The target is the ATP-dependent Clp protease proteolytic subunit from Gammaproteobacteria.

Target sequence: MSYSGERDNFAPHMALVPMVIEQTSRGERSFDIYSRLLKERVIFLTGQVEDHMANLIVAQMLFLEAENPEKDIYLYINSPGGVITAGMSIYDTMQFIKPDVSTICMGQAASMGAFLLTAGAKGKRFCLPNSRVMIHQPLGGYQGQATDIEIHAREILKVKGRNE

Starting minibinder: MSIEEIEDELDEVVDEIISLHRAIQSKSDKLPGMSDEERREAYEEIYEAMEEMFRREIRFQELFAELEERRRRQ

Here is the predicted structure of the unmutated complex.
């Protein structure tokens, strides 16, 4: 783990990106590519949610808040879920920081992935029409009762936005 | 593909991702001021861009995984 998400670690490092490139050209090209996405305030959550991924996402969110606490952060999600405690660290960060986090589902958002999709700022949650959003497998015990994870189907599934 | 060729394609894919993201954001920002018909057309454009974003992100992950594997073999 290069950075633990502490607020000052990313800011000095990002400020030095141009000066480091020539010294680590092969590894630095990969770092520079990630930096371009982060400069656009774009974060990808792809694949299983696990501790390492969660730590990186939390660090990115904290860095972007420090860069500008008034601009939206964009979390693109394509995830089948994963470790609950890892996902909760991302969720808590989304609720803690000042910027709104817009969540965009690409392909799949299941279990913890669906939970994080619904954790996005109201009115800033998007899902492709054919994306699979699943909170839990259908169990007979959840009929008619809200779970710990709620989905605003009309906002997520774009029922109003795709008139035929 | 060589490491340099993979890195070149990664740069192109990221350019496309950034362009798609900016298009999605720009259209989204204008939604509150649109008529119902304009909004419907804007949503169609947003979703088309999101579908392309999905394909580009998959390609990004493939290239990045291949790059990491090639570097491990050196």
């Amino acid at each position: 783990m290069s950075y633990s998400g502490e607020r000052d670690n990313f800011a000095p490092h990002m400020a030095l990106v141009p000066m480091v490139i020539e010294q680590t050209s092969r590894g630095e090209r990969s770092f520079d590519i990630y930096s371009r996405l982060l400069k656009e305030r774009v974060i990808f959550l792809t694949g299983q949610v696990e501790d390492h991924m969660a730590n990186l996402i939390v660090a990115q969110m904290l860095f972007l808040e420090a860069e500008n606490p008034e601009k939206d952060i964009y979390l693109y999600i394509n995830s089948p879920g994963g470790v609950i405690t890892a996902g909760m660290s991302i969720y808590d960060t989304m609720q803690f920081i000042k910027p709104d986090v817009s969540t965009i589902c690409m392909g799949q958002a299941a279990s913890m992935g669906a939970f994080l999709l619904t954790a996005g700022a109201k009115g800033k949650r998007f899902c492709l029409p054919n994306s699979r959003v699943m909170i839990h497998q259908p169990l007979g015990g959840y009929q008619g009762q809200a779970t710990d994870i709620e989905i605003h189907a009309r906002e997520i599934l774009k029922v109003k936005g795709r008139n035929e | 593909m060589s490491i340099e060729e993979i890195e070149d394609e990664l740069d192109e894919v990221v350019d496309e991702i950034i362009s798609l993201h900016r298009a999605i954001q720009s259209k989204s920002d204008k939604l509150p001021g649109m008529s119902d018909e304009e909004r419907r057309e804007a949503y169609e454009e947003i979703y088309e861009a999101m579908e392309e974003m999905f394909r580009r992100e998959i390609r990004f992950q493939e290239l990045f995984a291949e790059l990491e594997e090639r570097r491990r073999r050196q």

All structures and binding effects described here are computed, and would need experiments to confirm them.

## Variant 1

E7W/I17W/R22Y puts aromatic rings on the binder's first helix, where E7 and R22 form salt bridges with target R29 and E40, and I17 rests against target L37 and F44. The variant is predicted to bind far worse. No reliable binding pose emerges; lost charge pairs and added bulk may both contribute.

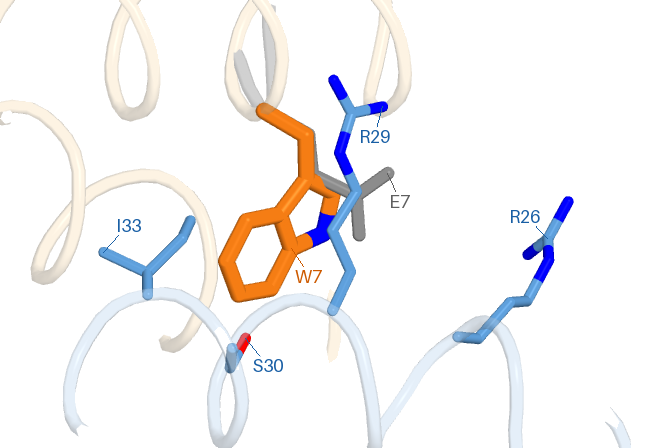
E7W overlaid on the earlier pose, with the old side chain gray, the new one orange, and target R26, R29, S30 and I33 blue. Only one of the repeated predictions is pictured each time, with dashes for its possible hydrogen bonds; some don't hold up in repeat predictions, and the text doesn't count them.

## Variant 2

E7N/H21Q/R71L alters the partner of target R29, a histidine touching target V42, Y74 and Y76, and an arginine hydrogen-bonded to the backbone of target R26. Predicted binding is far worse, with no clear pose. Losing the histidine's combined packing and hydrogen bonding is one possible cause.

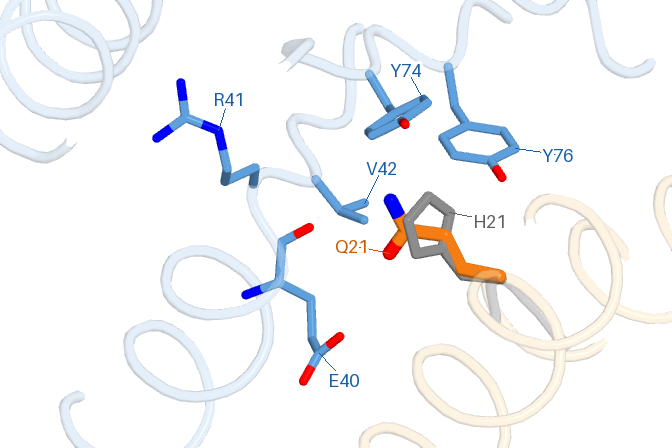
H21Q overlaid on the earlier pose, near target V42, Y74 and Y76.

## Variant 3

D11N/I17V neutralizes an aspartate paired with target R29 and R36, and shortens the side chain on target L37 and F44. Predicted binding is about the same, and the starting design stays. N11 meets target I33, while V17 keeps only F44. Neither salt bridge appears indispensable.

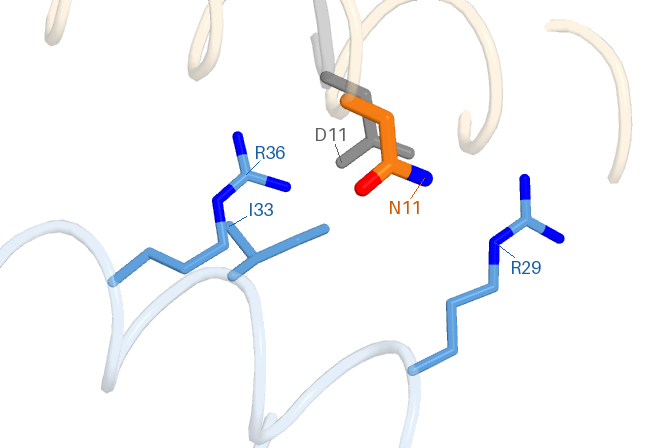
D11N beside target R29, I33 and R36.

## Variant 4

In I3S/E7D/Y47L, I3 has no lasting partner, E7 pairs with target R29, and Y47, on the second helix, covers target L128 and P129. This variant is predicted to bind worse. Its placement is uncertain, so contacts cannot explain the loss.

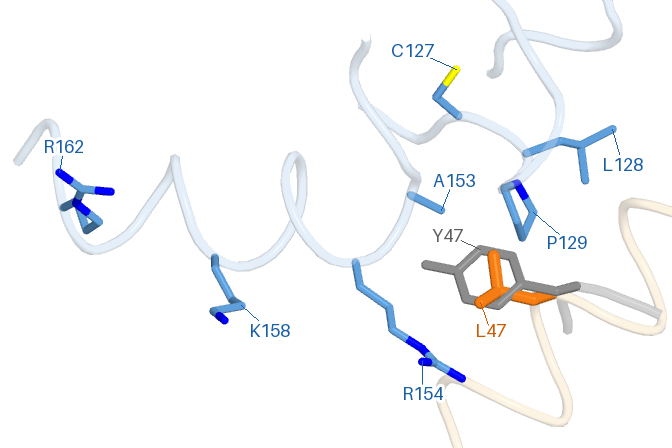
Y47L near target C127, L128 and P129.

## Variant 5

E7P/E57L/R71F changes the partners of target R29 and R26, along with E57, which lies on target F44, T46 and M106 and hydrogen-bonds to T46. It is predicted to bind far worse and has no dependable pose. Proline may disturb the first helix, and leucine cannot supply the bond to T46.

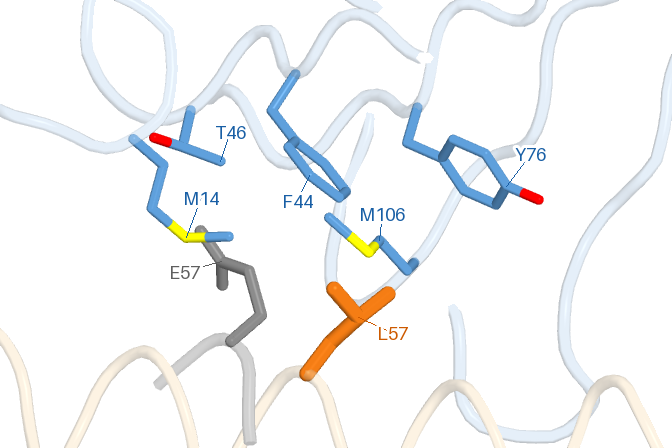
E57L near target F44, T46 and M106.

## Variant 6

H21F/F60L replaces the histidine bonded to target Y76 and the ring lying against target I33 and Y34. Binding is predicted to be far worse, with the pose unresolved. Phenylalanine lacks histidine's polar nitrogens, which may matter beside Y76, though neither swap is tested alone.

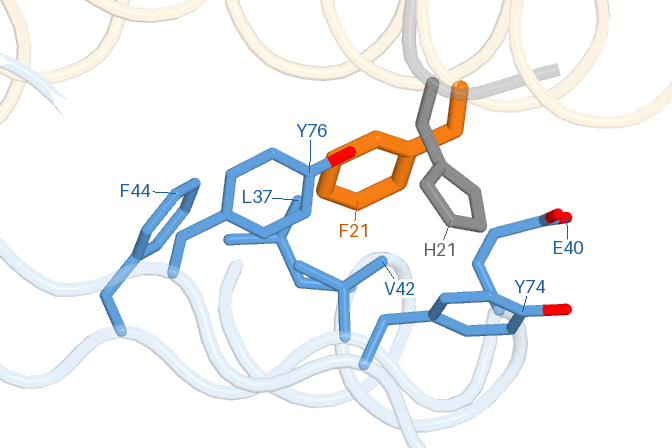
H21F overlaid on the earlier pose, among target V42, Y74 and Y76.

## Variant 7

D8Y/M50F/E57V affects a salt bridge to target R29, a methionine among target I104, F126, C127 and L128, and the hydrogen bond to target T46. The result is predicted to bind far worse, without a credible pose. Valine cannot keep that bond, and a rigid ring may fit poorly where methionine could flex.

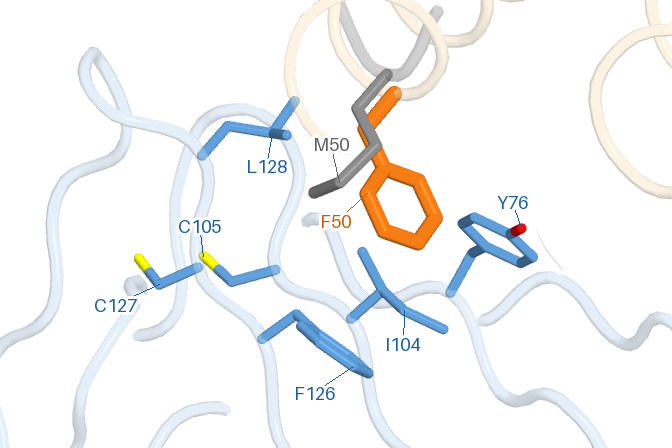
M50F beside target I104, F126, C127 and L128.

## Variant 8

D11E/I24T/Q61M lengthens the acid paired with target R29 and R36, and replaces residues that graze target Y76 and touch T46. It is predicted to bind worse. E11 keeps R29 and meets target I33 but loses R36, while T24 and M61 find no steady partner. Several small losses may add up.

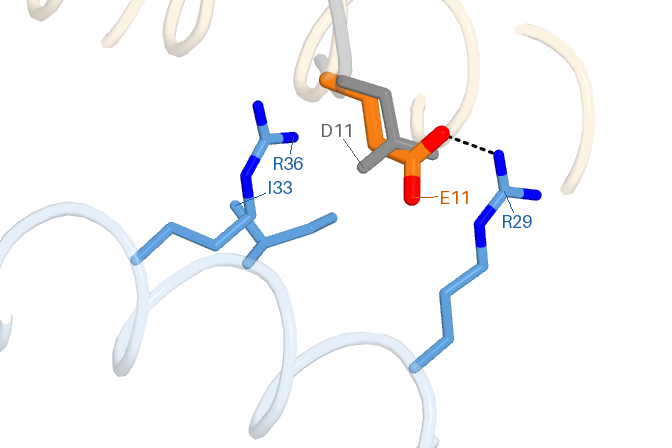
D11E with target R29, I33 and R36.

## Variant 9

Y43I/E57F exchanges a tyrosine brushing target F126 and the glutamate bonded to target T46. Predicted binding is far worse, and the binder cannot be placed reliably. Every nonpolar swap at binder position 57 has come with a large loss, suggesting a need for a hydrogen-bonding group.

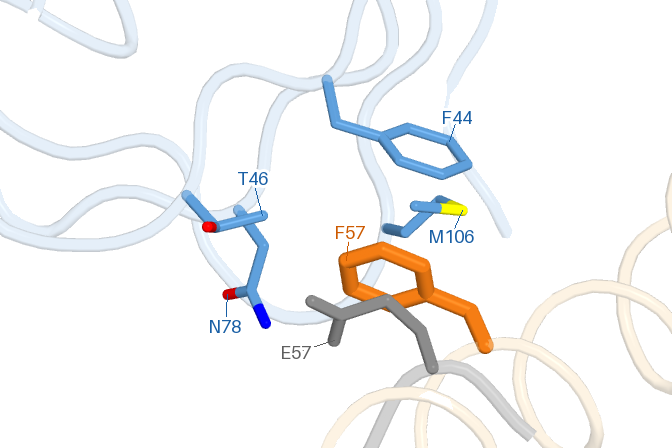
E57F near target F44, T46, N78 and M106.

## Variant 10

L10Y/I17F/Y47R enlarges the residues facing target I33, L37 and F44, and puts a charge in place of the ring on target L128 and P129. The variant is predicted to bind far worse. With no trustworthy pose, crowding along the first helix is only a guess.

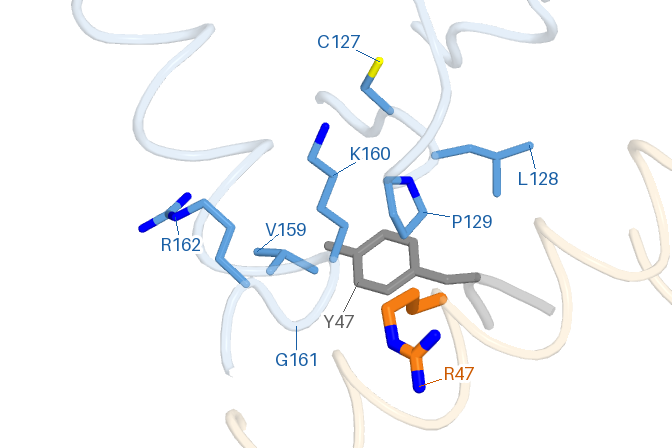
Y47R near target C127, L128 and P129.

## Variant 11

R40N/E51G/F60P replaces residues that skim target N163, touch L128, and cover I33 and Y34, respectively. Binding is predicted to be worse. N40 and P60 make no lasting contact, and G51 hardly reaches L128. Besides giving up packing, glycine and proline probably destabilize the second helix.

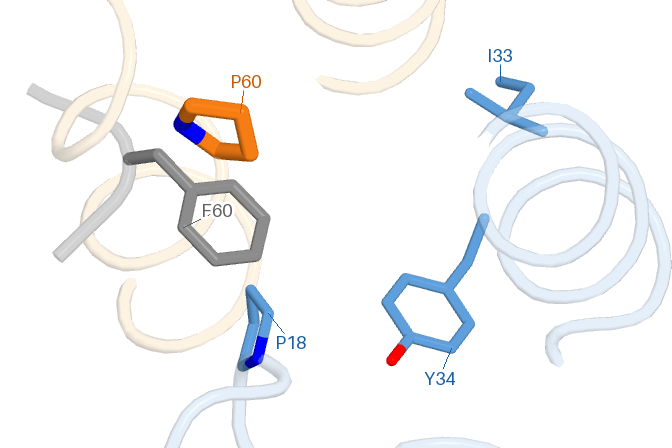
F60P with target P18, I33 and Y34.

## Variant 12

M50T/E51Q shortens the methionine lying among target I104 and F126 to L128, and neutralizes its neighbor on L128. Predicted binding is essentially unchanged, so the starting design remains the best design so far. The binder shifts: T50 touches target I104, M106 and L128, Q51 keeps L128, and binder S28 and L31 reach target F126. These gains may offset binder E57 losing target T46.

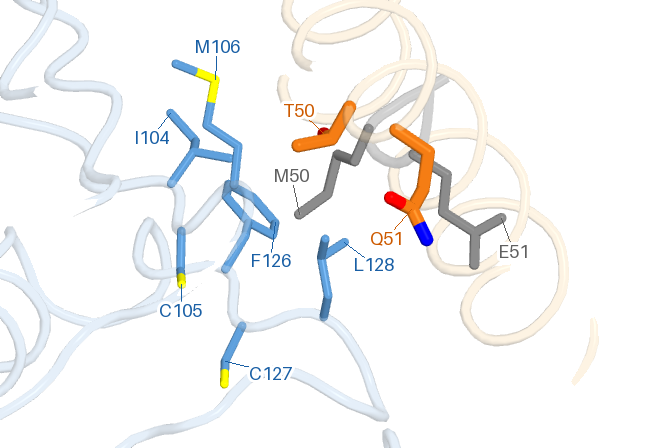
M50T/E51Q beside target I104, M106, F126 and L128.

## Variant 13

V14I/D15R/Y47Q alters a valine on target I33, R36 and L37, an aspartate paired with R36, and the ring on target L128 and P129. It is predicted to bind worse. I14 keeps the same partners, but Q47 makes only glancing contact, and R15 brings a positive charge close to R36, probably repelling it.

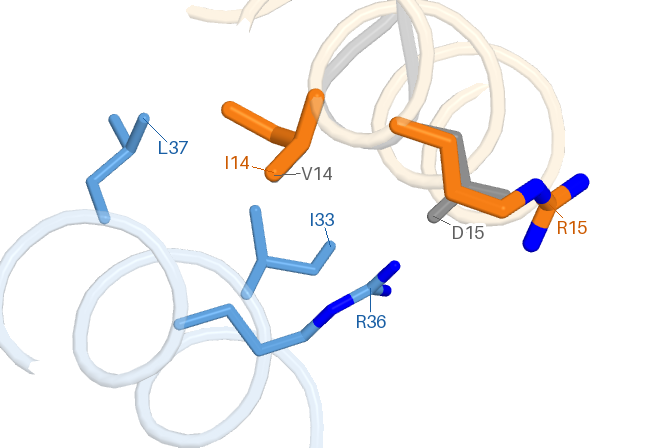
V14I/D15R facing target I33, R36 and L37.

## Variant 14

E51R/E57Y replaces two glutamates, one touching target L128 and the other spanning target F44, T46 and M106. The variant is predicted to bind better and becomes the best design so far. R51 still touches L128, and Y57 keeps all its partners, including the hydrogen bond to T46. Tyrosine plausibly offers a ring for this largely nonpolar patch plus the hydroxyl that phenylalanine lacks, although R51 may share the credit.

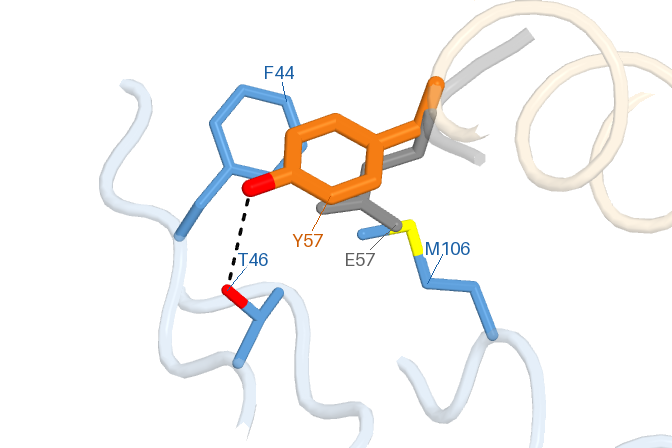
E57Y against target F44, T46 and M106.

## Variant 15

E7N/M50I/F60L changes the acid paired with target R29, the methionine among target I104 and F126 to L128, and the ring on target I33 and Y34. Predicted binding is better, and all three swaps are carried forward. In a shifted pose, N7 hydrogen-bonds to R29, I50 meets target I104, M106 and L128, and L60 keeps I33. Compact, nonpolar isoleucine may suit its surroundings. Since E7N and F60L are tolerated here, suspicion in variants 2 and 6 falls more on losing binder H21.

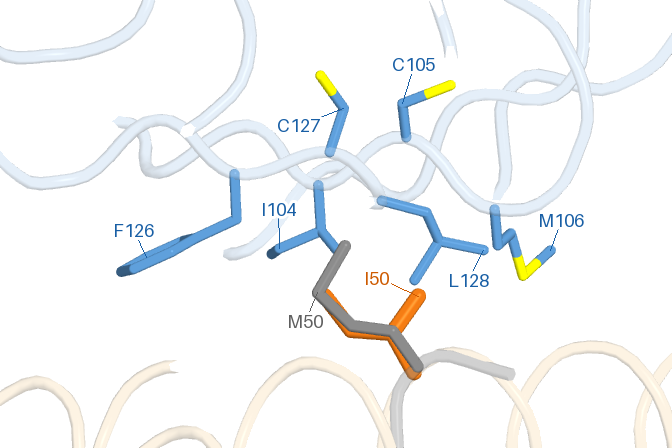
M50I among target I104, M106, F126 and L128.

## Variant 16

D11L/V14T/I24T removes a salt bridge to target R29, and puts threonines where V14 touches target I33 and R36 and I24 grazes target Y76. This variant is predicted to bind far worse. The pose moves; L11 leans on R29 and T14 adds target L37, but binder N7 loses its hydrogen bonds to R29. Stripping that arginine of polar partners is a likely cost.

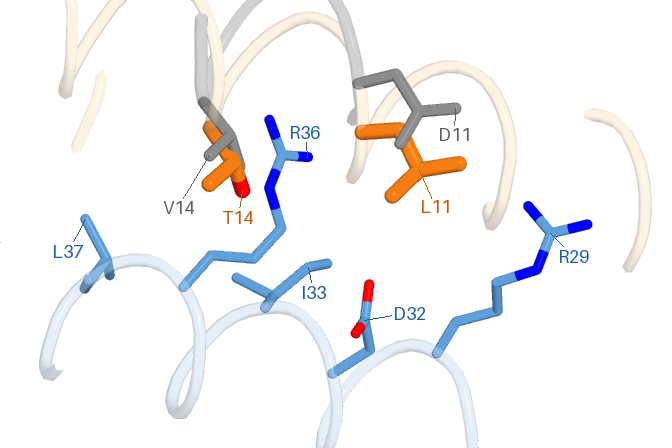
D11L/V14T near target R29, I33, R36 and L37.

## Variant 17

I50M/Q61I restores methionine where isoleucine touches target I104, M106 and L128, and replaces a glutamine now hydrogen-bonded to target R26 and Y34. Binding is predicted to be far worse. M50 regains its original contacts, I61 has no steady partner, and the binder shifts, parting its N7 from target R29. The lost hydrogen bonds may explain the drop, though either swap could drive the shift.

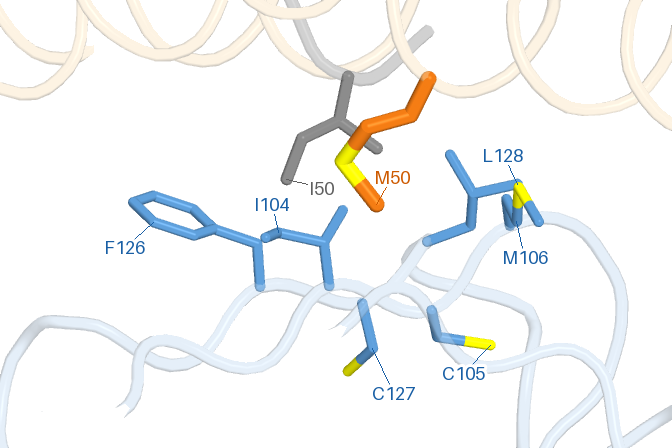
I50M with target I104, M106, F126 and L128.

## Variant 18

V14L/Q25A/Y47A enlarges the valine on target I33 and R36, and trims a glutamine hydrogen-bonded to target Y74 and a tyrosine on target P129. It is predicted to bind better, and the swaps are kept. L14 also reaches target L37, A25 still touches Y74, and A47 only brushes target L128 and P129. Leucine's added nonpolar contact may outweigh the losses, which include the salt bridge from binder D15 to R36.

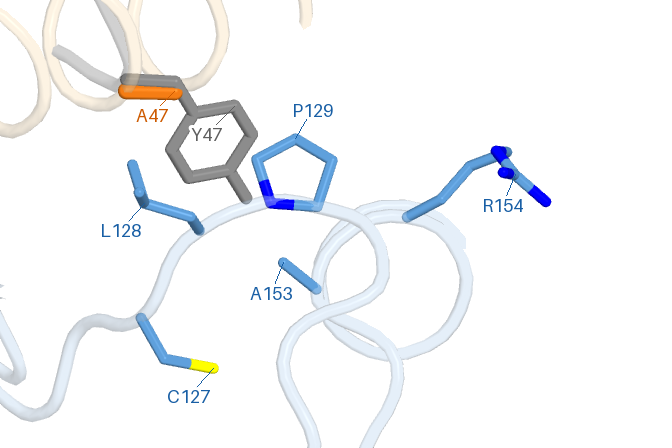
Y47A near target C127, L128 and P129.

## Variant 19

F54V/F64Y alters two rings, one on target N78, M106 and G107, the other on target S30, I33 and Y34. Predicted binding is worse, and neither swap is kept. V54 retains only M106 and Y64 only S30, so reduced packing at either site could be responsible.

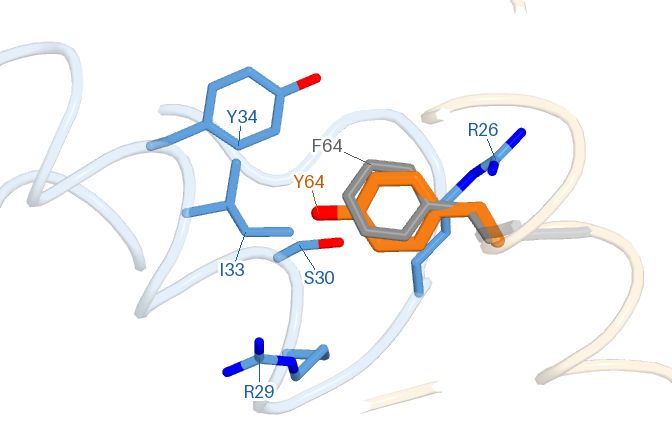
F64Y beside target S30, I33 and Y34.

## What the target favors

The best design overall is variant 18, which carries E7N/V14L/Q25A/Y47A/M50I/E51R/E57Y/F60L. It is predicted to bind far better than the starting design, with a confidently modelled interface.

Final sequence: MSIEEINDELDEVLDEIISLHRAIASKSDKLPGMSDEERREAYEEIAEAIREMFRRYIRLQELFAELEERRRRQ

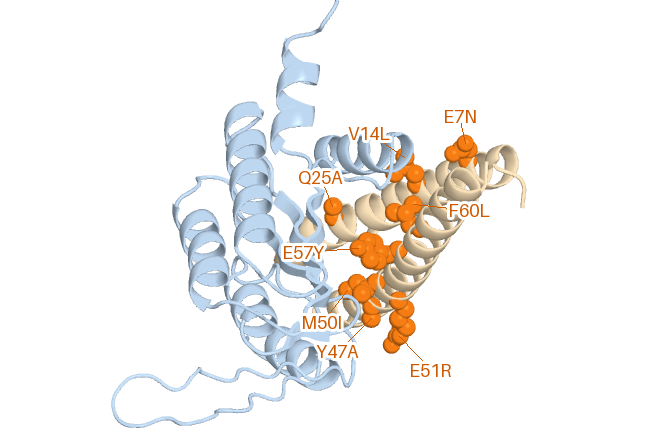
The final complex, with the target pale blue, the binder pale orange, and side chains that differ from the start as orange spheres.

The predictions favor nonpolar packing with a few well-placed polar groups. Along the target helix bearing I33, Y34 and L37, they favor leucines at binder positions 10, 14 and 60 and phenylalanine at 64. Around these, binder N7 and D11 give target R29 polar partners, Q61 bonds to target Y34, and R22 pairs with target E40.

Over the target's strands and nearby loops, they favor rings that also hydrogen-bond: binder H21 to target Y76, and Y57 to target T46. A compact isoleucine at binder position 50 and phenylalanine at 54 cover target M106, while positions 25 and 47 can be as small as alanine.

The predictions disfavor purely nonpolar side chains at binder positions 11, 57 and 61, replacing H21, large rings at 17, a positive charge at 15, and proline within either helix. Because every variant combines swaps, these preferences remain inferences about individual positions.